# Side-chain substitutions in a nanobody against a ChrR-like cupin

The target was a ChrR-like cupin domain-containing protein from unclassified Candidatus Rokubacteria.

Target sequence: MIPAPVSLFVNAGDVAWTERRPGVSLKVLWEDPDGRHKAMLMRYAPGATIPRHRHLGDEQIFVLEGSVADDTGVCTAGNYARRPPGCLHSVVSETGALVFAVTSGPTEVL

Starting nanobody, numbered sequentially like the target: DVQLQESGGGLVQAGGSLRLSCAASGSTVSDLDIGWWRQAPGKEREFVARINLLGITYLADSVKGRFTISIDSAENTLALQMNRLKPEDTAVYYCFARDESEYWGQGTQVTVSS

Predicted starting complex, target first:
Amino acid sequence: MIPAPVSLFVNAGDVAWTERRPGVSLKVLWEDPDGRHKAMLMRYAPGATIPRHRHLGDEQIFVLEGSVADDTGVCTAGNYARRPPGCLHSVVSETGALVFAVTSGPTEVL
Amino acid sequence: DVQLQESGGGLVQAGGSLRLSCAASGSTVSDLDIGWWRQAPGKEREFVARINLLGITYLADSVKGRFTISIDSAENTLALQMNRLKPEDTAVYYCFARDESEYWGQGTQVTVSS
Repeated sequence: MIPAPVSLFVNAGDVAWTERRPGVSLKVLWEDPDGRHKAMLMRYAPGATIPRHRHLGDEQIFVLEGSVADDTGVCTAGNYARRPPGCLHSVVSETGALVFAVTSGPTEVL
Repeated sequence: DVQLQESGGGLVQAGGSLRLSCAASGSTVSDLDIGWWRQAPGKEREFVARINLLGITYLADSVKGRFTISIDSAENTLALQMNRLKPEDTAVYYCFARDESEYWGQGTQVTVSS
């Protein structure tokens, strides 16, 4: 059997949240078999942080609710940010946030 | 701090089976995105199999139908059952896990003779 590729439809409400670290949870909506490329929702509790890290691949985000910031700027609801390969930063969400993210590689914690 | 230790490698004839084990310390295996990669001499490391944080399994196309990946919660180990082995499966097999960091085992040699 040789099936043609078809659309993937995911109801995000059917995907469980997994806590990645204190105050930061994610839902993986799709990932490739080796886990290098992912599409996910991320949820930040108010005041949650991600410590300093380097992106080894590309990350694109769209903020659905609240905001996330690093030392160079703030991305608020309805807006987009991109972390190109080599980007080094820490992230904080003062307000909490719900974010859609697509990644094409891991991060390296420093 | 997570540490991974592979075991179960060895020499086997084509068509045979081996079961690899990866013991984890410093974390519960079910809390890790964990799997197996392999590297043949002179080649790039390649994906073999993994279990994500939701327990969903993924296998490389080259091993589907022959390899099975599983977690033993009681022993806190990850297993790779390798059936119908081929000479092309000869490689060093690495246990790999990820949380916020990446962890690699030291590797175990699998050699499949024709």

All structures and effects on binding were computed, not measured.

## Around the target's Glu31

The first variant put asparagine in place of the nanobody's Asp33, a CDR1 residue that formed a salt bridge with the target's Lys38 while lying near its like-charged Glu31. The substitution was predicted to be deleterious, and no reliable binding pose emerged. An uncharged amide cannot form a salt bridge, so the attraction to Lys38 probably outweighed any repulsion from Glu31. The starting nanobody remained the working design.

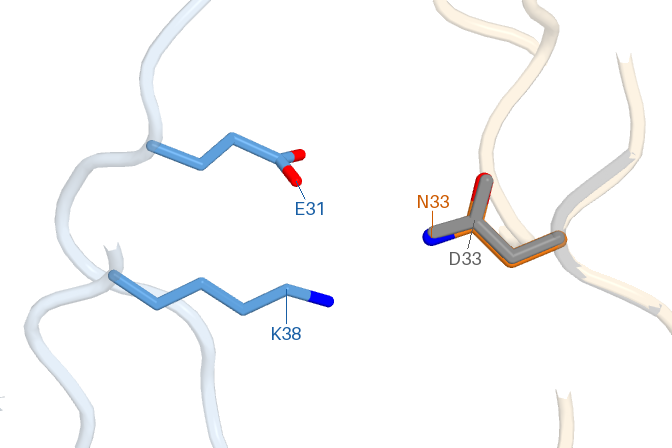
Asparagine in place of Asp33, overlaid on the earlier pose near the target's Glu31 and Lys38, with the old side chain gray, the new one orange and target residues blue. Here and below, any dashes link polar atoms that lie close in one sampled model; only those that persist from model to model count as bonds in the text.

In CDR2, leucine was tried in place of Tyr58, which hydrogen-bonded to the target's Glu31 and rested against both Glu31 and Pro33. This was expected to hurt, and the complex could not be modelled with confidence. Aromatic rings pack well against proline, and leucine may have been a poor replacement for that flat surface.

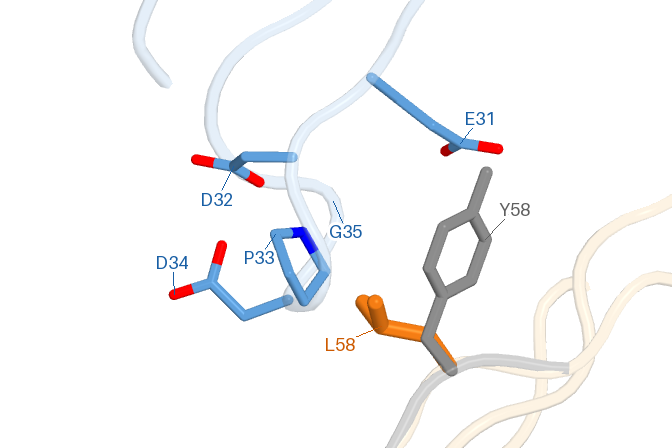
Leucine in place of Tyr58, overlaid on the earlier pose beside the target's Glu31 to Gly35.

Another variant combined serine in place of Tyr58 with valine in place of Leu53, a CDR2 residue that only grazed the target's Thr18. The pair was expected to reduce affinity. Again the pose was uncertain; losing the ring was a plausible cause, but the two effects could not be separated.

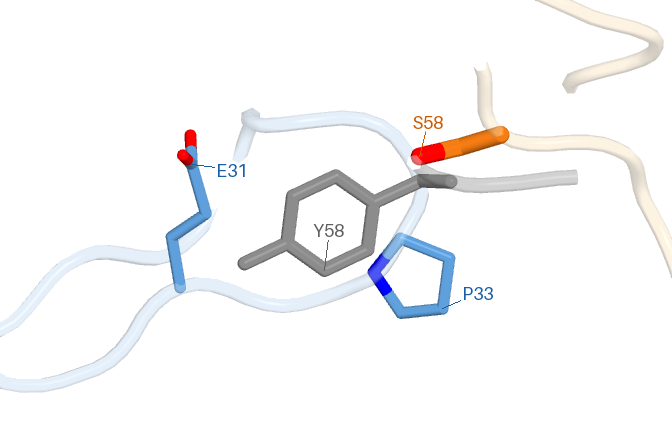
Serine in place of Tyr58, with the target's Glu31 and Pro33.

## CDR3 and the tip of CDR2

Valine was introduced in place of Phe96, which sat at the base of CDR3 without any lasting target contact. The change was predicted to be beneficial and entered the working design. Valine made no steady contact either, but the nanobody's Arg98 gained a hydrogen bond to the backbone of the target's Asp34 and no longer lay near its like-charged Lys38. The nanobody's Glu102 lost its packing against the target's Pro106. The smaller side chain may have acted indirectly, letting the loop settle differently.

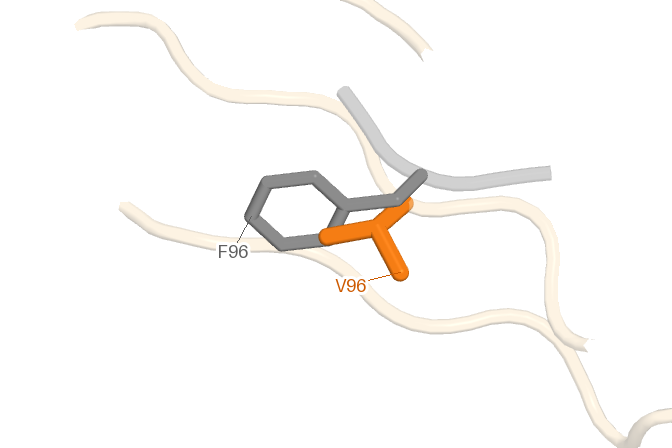
Valine in place of Phe96, with no target residue close enough to draw.

Further along CDR3, asparagine went in place of Glu100, which lay against the target's Arg21 and formed a salt bridge with it. Affinity was expected to fall. Asparagine merely brushed the target's Arg20, Arg21, Thr107 and Val109, apparently giving up the charge pair without gaining close packing in return.

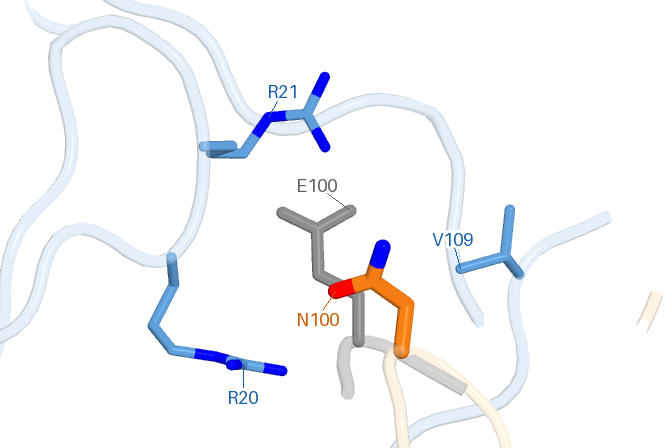
Asparagine in place of Glu100, with the target's Arg20, Arg21 and Val109.

Next came phenylalanine in place of Leu53, the residue in light contact with the target's Thr18. This variant was expected to enhance affinity and became the working design. The ring lay across the target's Thr18, Arg20, Leu26 and Val28, and the backbone of the nanobody's Asp31 gained a hydrogen bond to Arg20. The nanobody's Arg50 also ceased to lie near the target's Lys38. A broad ring probably covered nonpolar strand surface that leucine had left exposed.

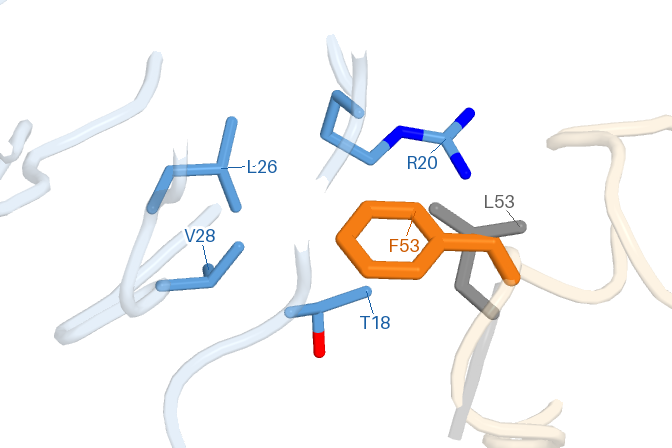
Phenylalanine in place of Leu53, with the target's Thr18, Arg20, Leu26 and Val28.

Leucine was then tested in place of Glu100, which at this stage had both its salt bridge to the target's Arg21 and a backbone hydrogen bond to Thr107. The substitution was expected to help, and it was carried forward. Leucine kept the backbone bond but left Arg21 to nestle against the target's Ile50, Pro51 and Val109. Burying this hydrophobic patch seemed to be worth more than the salt bridge, perhaps because water competes for surface charges.

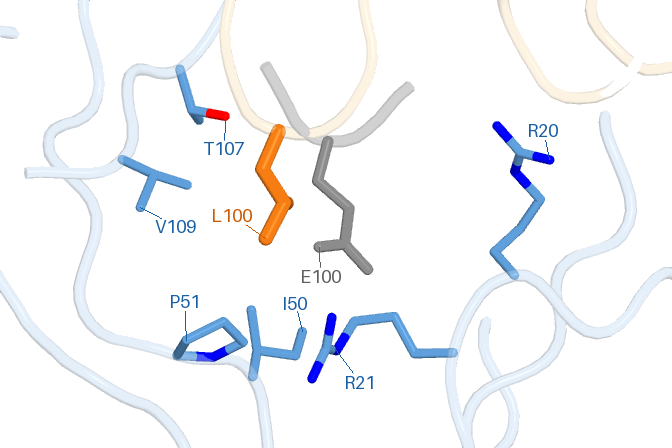
Leucine in place of Glu100, with the target's Arg20, Arg21, Ile50, Pro51, Thr107 and Val109.

Tyrosine in place of the new Leu100, with its contacts on the target's Ile50, Pro51 and Val109, was predicted to be deleterious. The backbone bond to Thr107 survived, but the ring lay against the target's Arg20 and Arg21 instead. The hydrophobic patch seemed to suit a compact aliphatic group better than a long aromatic one, and leucine stayed.

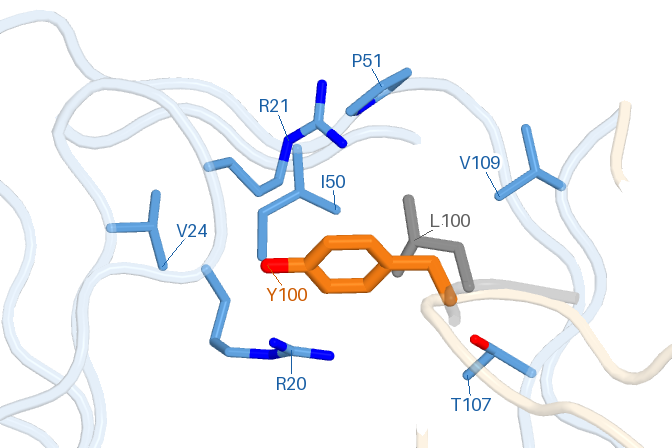
Tyrosine in place of Leu100, with the target's Arg20, Arg21, Ile50, Pro51 and Val109 among the residues drawn.

## Across the three loops

In CDR1, alanine was put in place of Val29, which had no steady contact with the target. The predicted effect was neutral. Alanine also stayed clear of the target, so trimming this side chain presumably changed little, and valine was retained.

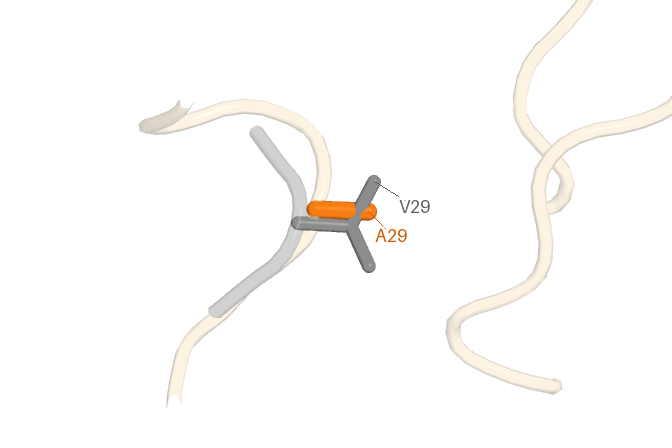
Alanine in place of Val29, with no target residue within drawing range.

Two substitutions then came together: isoleucine in place of Thr57 in CDR2, and glycine in place of Ser101 in CDR3. Thr57 had no regular target partner, whereas Ser101 hydrogen-bonded to the backbone of the target's Val109. The combination was predicted to be beneficial, and both joined the working design. Ile57 made no steady contact and Gly101 only skimmed the target's Thr107, Glu108 and Val109, but the nanobody's Leu100 now also reached the target's His53. Glycine's backbone freedom may have helped seat the leucine, although neither substitution was tested alone.

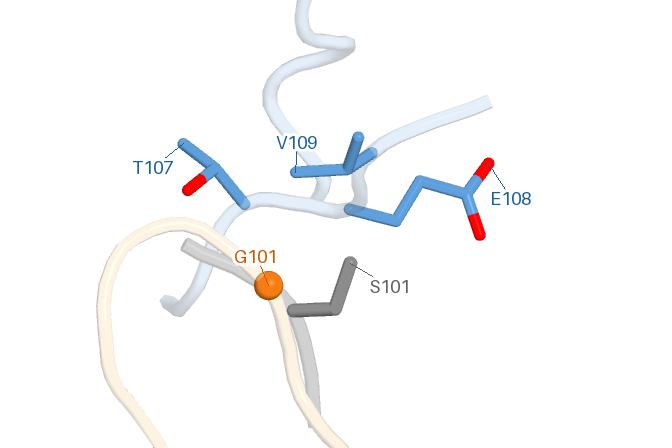
Glycine in place of Ser101, with the target's Thr107, Glu108 and Val109.

The next variant restored glutamate in place of Leu100, which now touched the target's Ile50, Pro51, His53 and Val109. It was expected to reduce affinity sharply. Glutamate recovered the salt bridge to Arg21 and kept the backbone bond to Thr107, but abandoned the hydrophobic patch. The nanobody's Glu102 also lost a backbone hydrogen bond with the target's Thr107. This reversal supported the inference that nonpolar packing here mattered more than the charge pair.

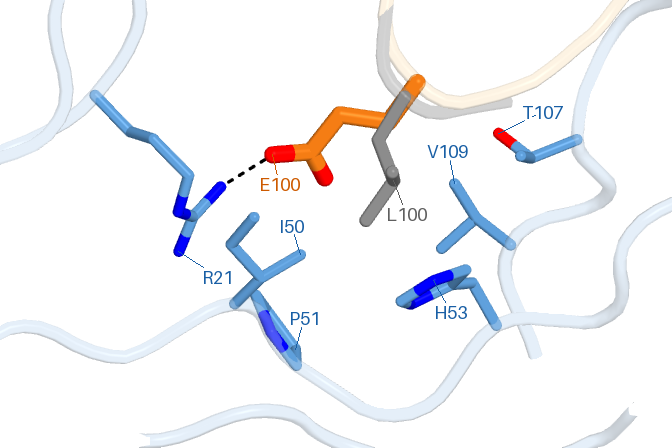
Glutamate in place of Leu100, with the target's Arg21, Ile50, Pro51, His53, Thr107 and Val109.

Alanine in place of Val29, still without a target partner, was revisited in the updated working design. Once more it was predicted to be neutral. It formed no lasting contact and was not adopted.

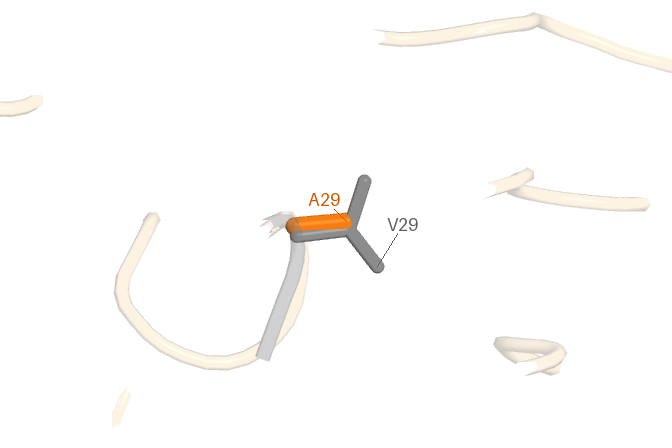
Alanine in place of Val29 in the updated design, with no target residue near enough to show.

## CDR2 and the neighboring loops

Arginine was tried in place of Phe53, the ring covering the target's Thr18, Arg20, Leu26 and Val28. The prediction was strongly deleterious. Arginine held on to Thr18 alone, while the nanobody lost both the bond from Asp31 to the target's Arg20 and the contact from Leu100 to the target's His53. A positive charge was probably ill suited to a largely nonpolar surface bordered by another arginine.

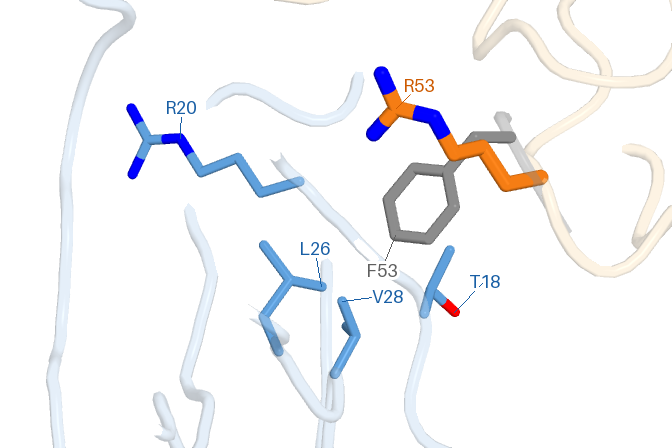
Arginine in place of Phe53, with the target's Thr18, Arg20, Leu26 and Val28.

One position along, isoleucine went in place of Leu54, which leaned on the target's Val28. No appreciable change in affinity was expected. Isoleucine just grazed the target's Thr18, and the backbone bond between the nanobody's Glu102 and the target's Thr107 disappeared. The contacts did not explain why these losses cost so little. Leucine was kept.

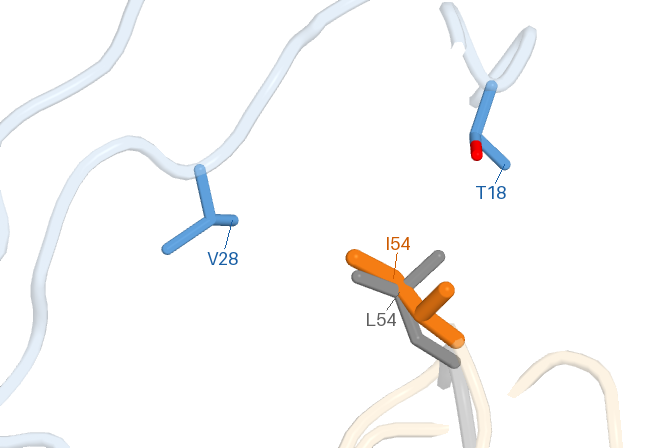
Isoleucine in place of Leu54, with the target's Thr18 and Val28.

Serine in place of Leu54 was paired with phenylalanine in place of Tyr58, altering the residues that met the target's Val28 and its Glu31 and Pro33, respectively. Together they were predicted to be neutral, leaving the working design unchanged. Serine hydrogen-bonded to the target's Thr18, while phenylalanine preserved the packing on Glu31 and Pro33 without tyrosine's hydrogen bond. This suggested that the ring mattered more than its hydroxyl, though serine's new bond could have masked a loss.

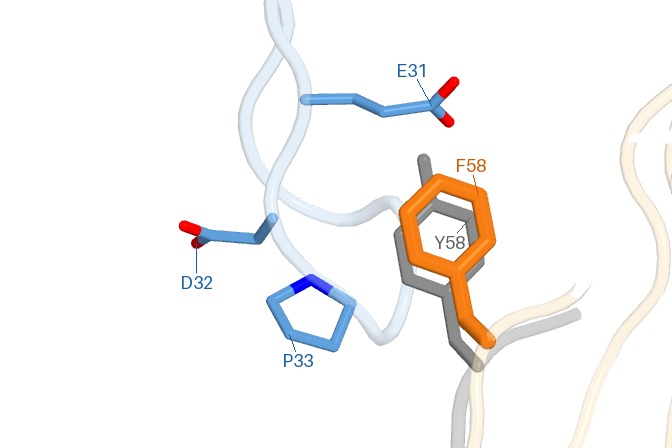
Phenylalanine in place of Tyr58, with the target's Glu31, Asp32 and Pro33.

Another pair placed threonine in place of Tyr58 and glutamine in place of Leu100, whose side chains lay on the target's Glu31 and Pro33 and on the patch around its Ile50. This was expected to hurt badly, and no trustworthy pose was found. Replacing both packing groups with polar ones probably weakened two separate anchors, but each one's share was unknown.

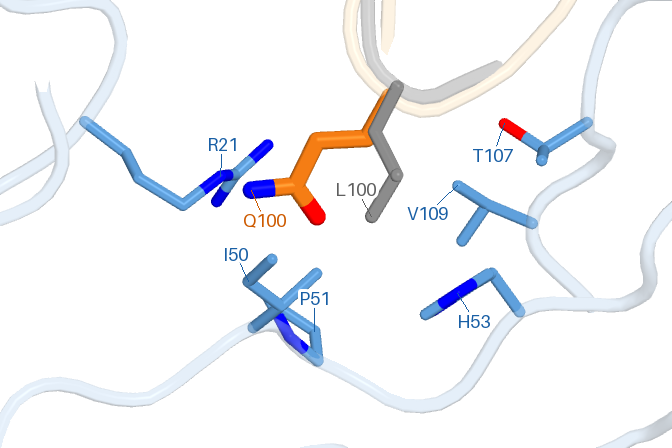
Glutamine in place of Leu100, overlaid on the earlier pose with the target's Arg21, Ile50, Pro51, His53, Thr107 and Val109.

With isoleucine in place of Phe53, whose ring spanned the target's Thr18, Arg20, Leu26 and Val28, a large drop in affinity was predicted. Isoleucine touched Thr18 and Arg20 but missed Leu26 and Val28. The nanobody's Asp31 lost its bond to Arg20, and its Leu100 lost the target's Ile50 and His53. Hydrophobicity alone seemed insufficient: like the original leucine, isoleucine lacked the ring's breadth.

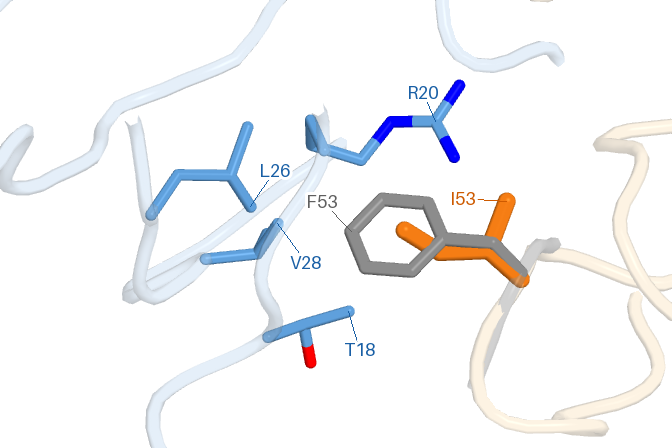
Isoleucine in place of Phe53, with the target's Thr18, Arg20, Leu26 and Val28.

Glutamate in place of Asp33 was combined with leucine in place of Arg98 in CDR3. Asp33 had paired with the target's Lys38, and Arg98 had hydrogen-bonded to the backbone of its Asp34. The variant was predicted to be highly deleterious. Glutamate kept the salt bridge, still near the target's Glu31, but Leu98 made only glancing contact with the target's Asp34 and Pro106. Although the nanobody's Asp99 gained a salt bridge to the target's Arg20, Leu100 came away from Ile50, Pro51 and His53. Losing the arginine may have unsettled CDR3, but the longer acid could also have contributed.

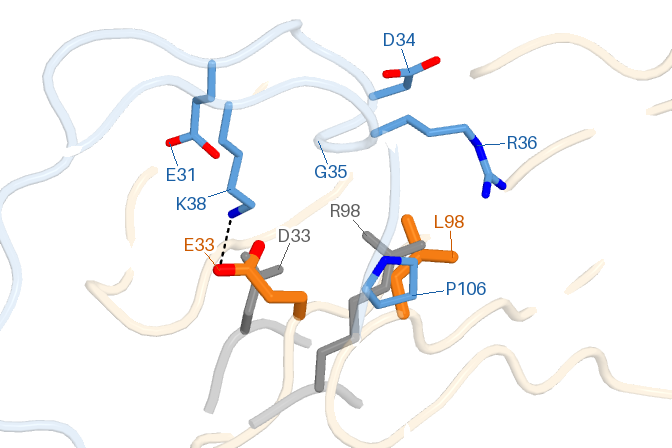
Glutamate in place of Asp33 and leucine in place of Arg98, with the target's Glu31, Asp34, Lys38 and Pro106 among the residues drawn.

## The interface as a whole

The best design carried Phe53, Ile57, Val96, Leu100 and Gly101. It had a confidently modelled interface and was predicted to bind far better than the starting nanobody.

Final sequence: DVQLQESGGGLVQAGGSLRLSCAASGSTVSDLDIGWWRQAPGKEREFVARINFLGIIYLADSVKGRFTISIDSAENTLALQMNRLKPEDTAVYYCVARDLGEYWGQGTQVTVSS

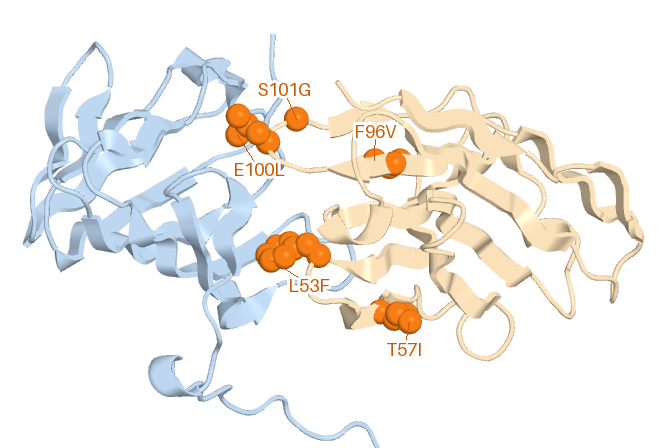
The final complex, with the target pale blue, the nanobody pale orange and the side chains that differ from the start as orange spheres.

The predictions favored two differently shaped hydrophobic groups on the nanobody: a broad ring at position 53 over the target's Thr18, Arg20, Leu26 and Val28, and a compact leucine at position 100 against its Ile50, Pro51, His53 and Val109. Around the target's Glu31 and Pro33, they favored an aromatic residue at position 58, with a negative charge at position 33 for the target's Lys38.

The nanobody's Arg50 and Asn52 bonded to the target's Glu31, and its framework residues Trp37 and Phe47 lay against the Asp34 loop, but none was varied. Valine was preferred to phenylalanine at position 96, possibly for positioning Arg98, while Ile57 and Gly101 were supported only as a pair. Positions 29 and 54 tolerated the changes tried.

The predictions argued against removing the charge at position 33, giving up the rings at 53 or 58, changing Asp33 and Arg98 together as tried here, or trading the nonpolar packing at 100 for contacts with the target's Arg21.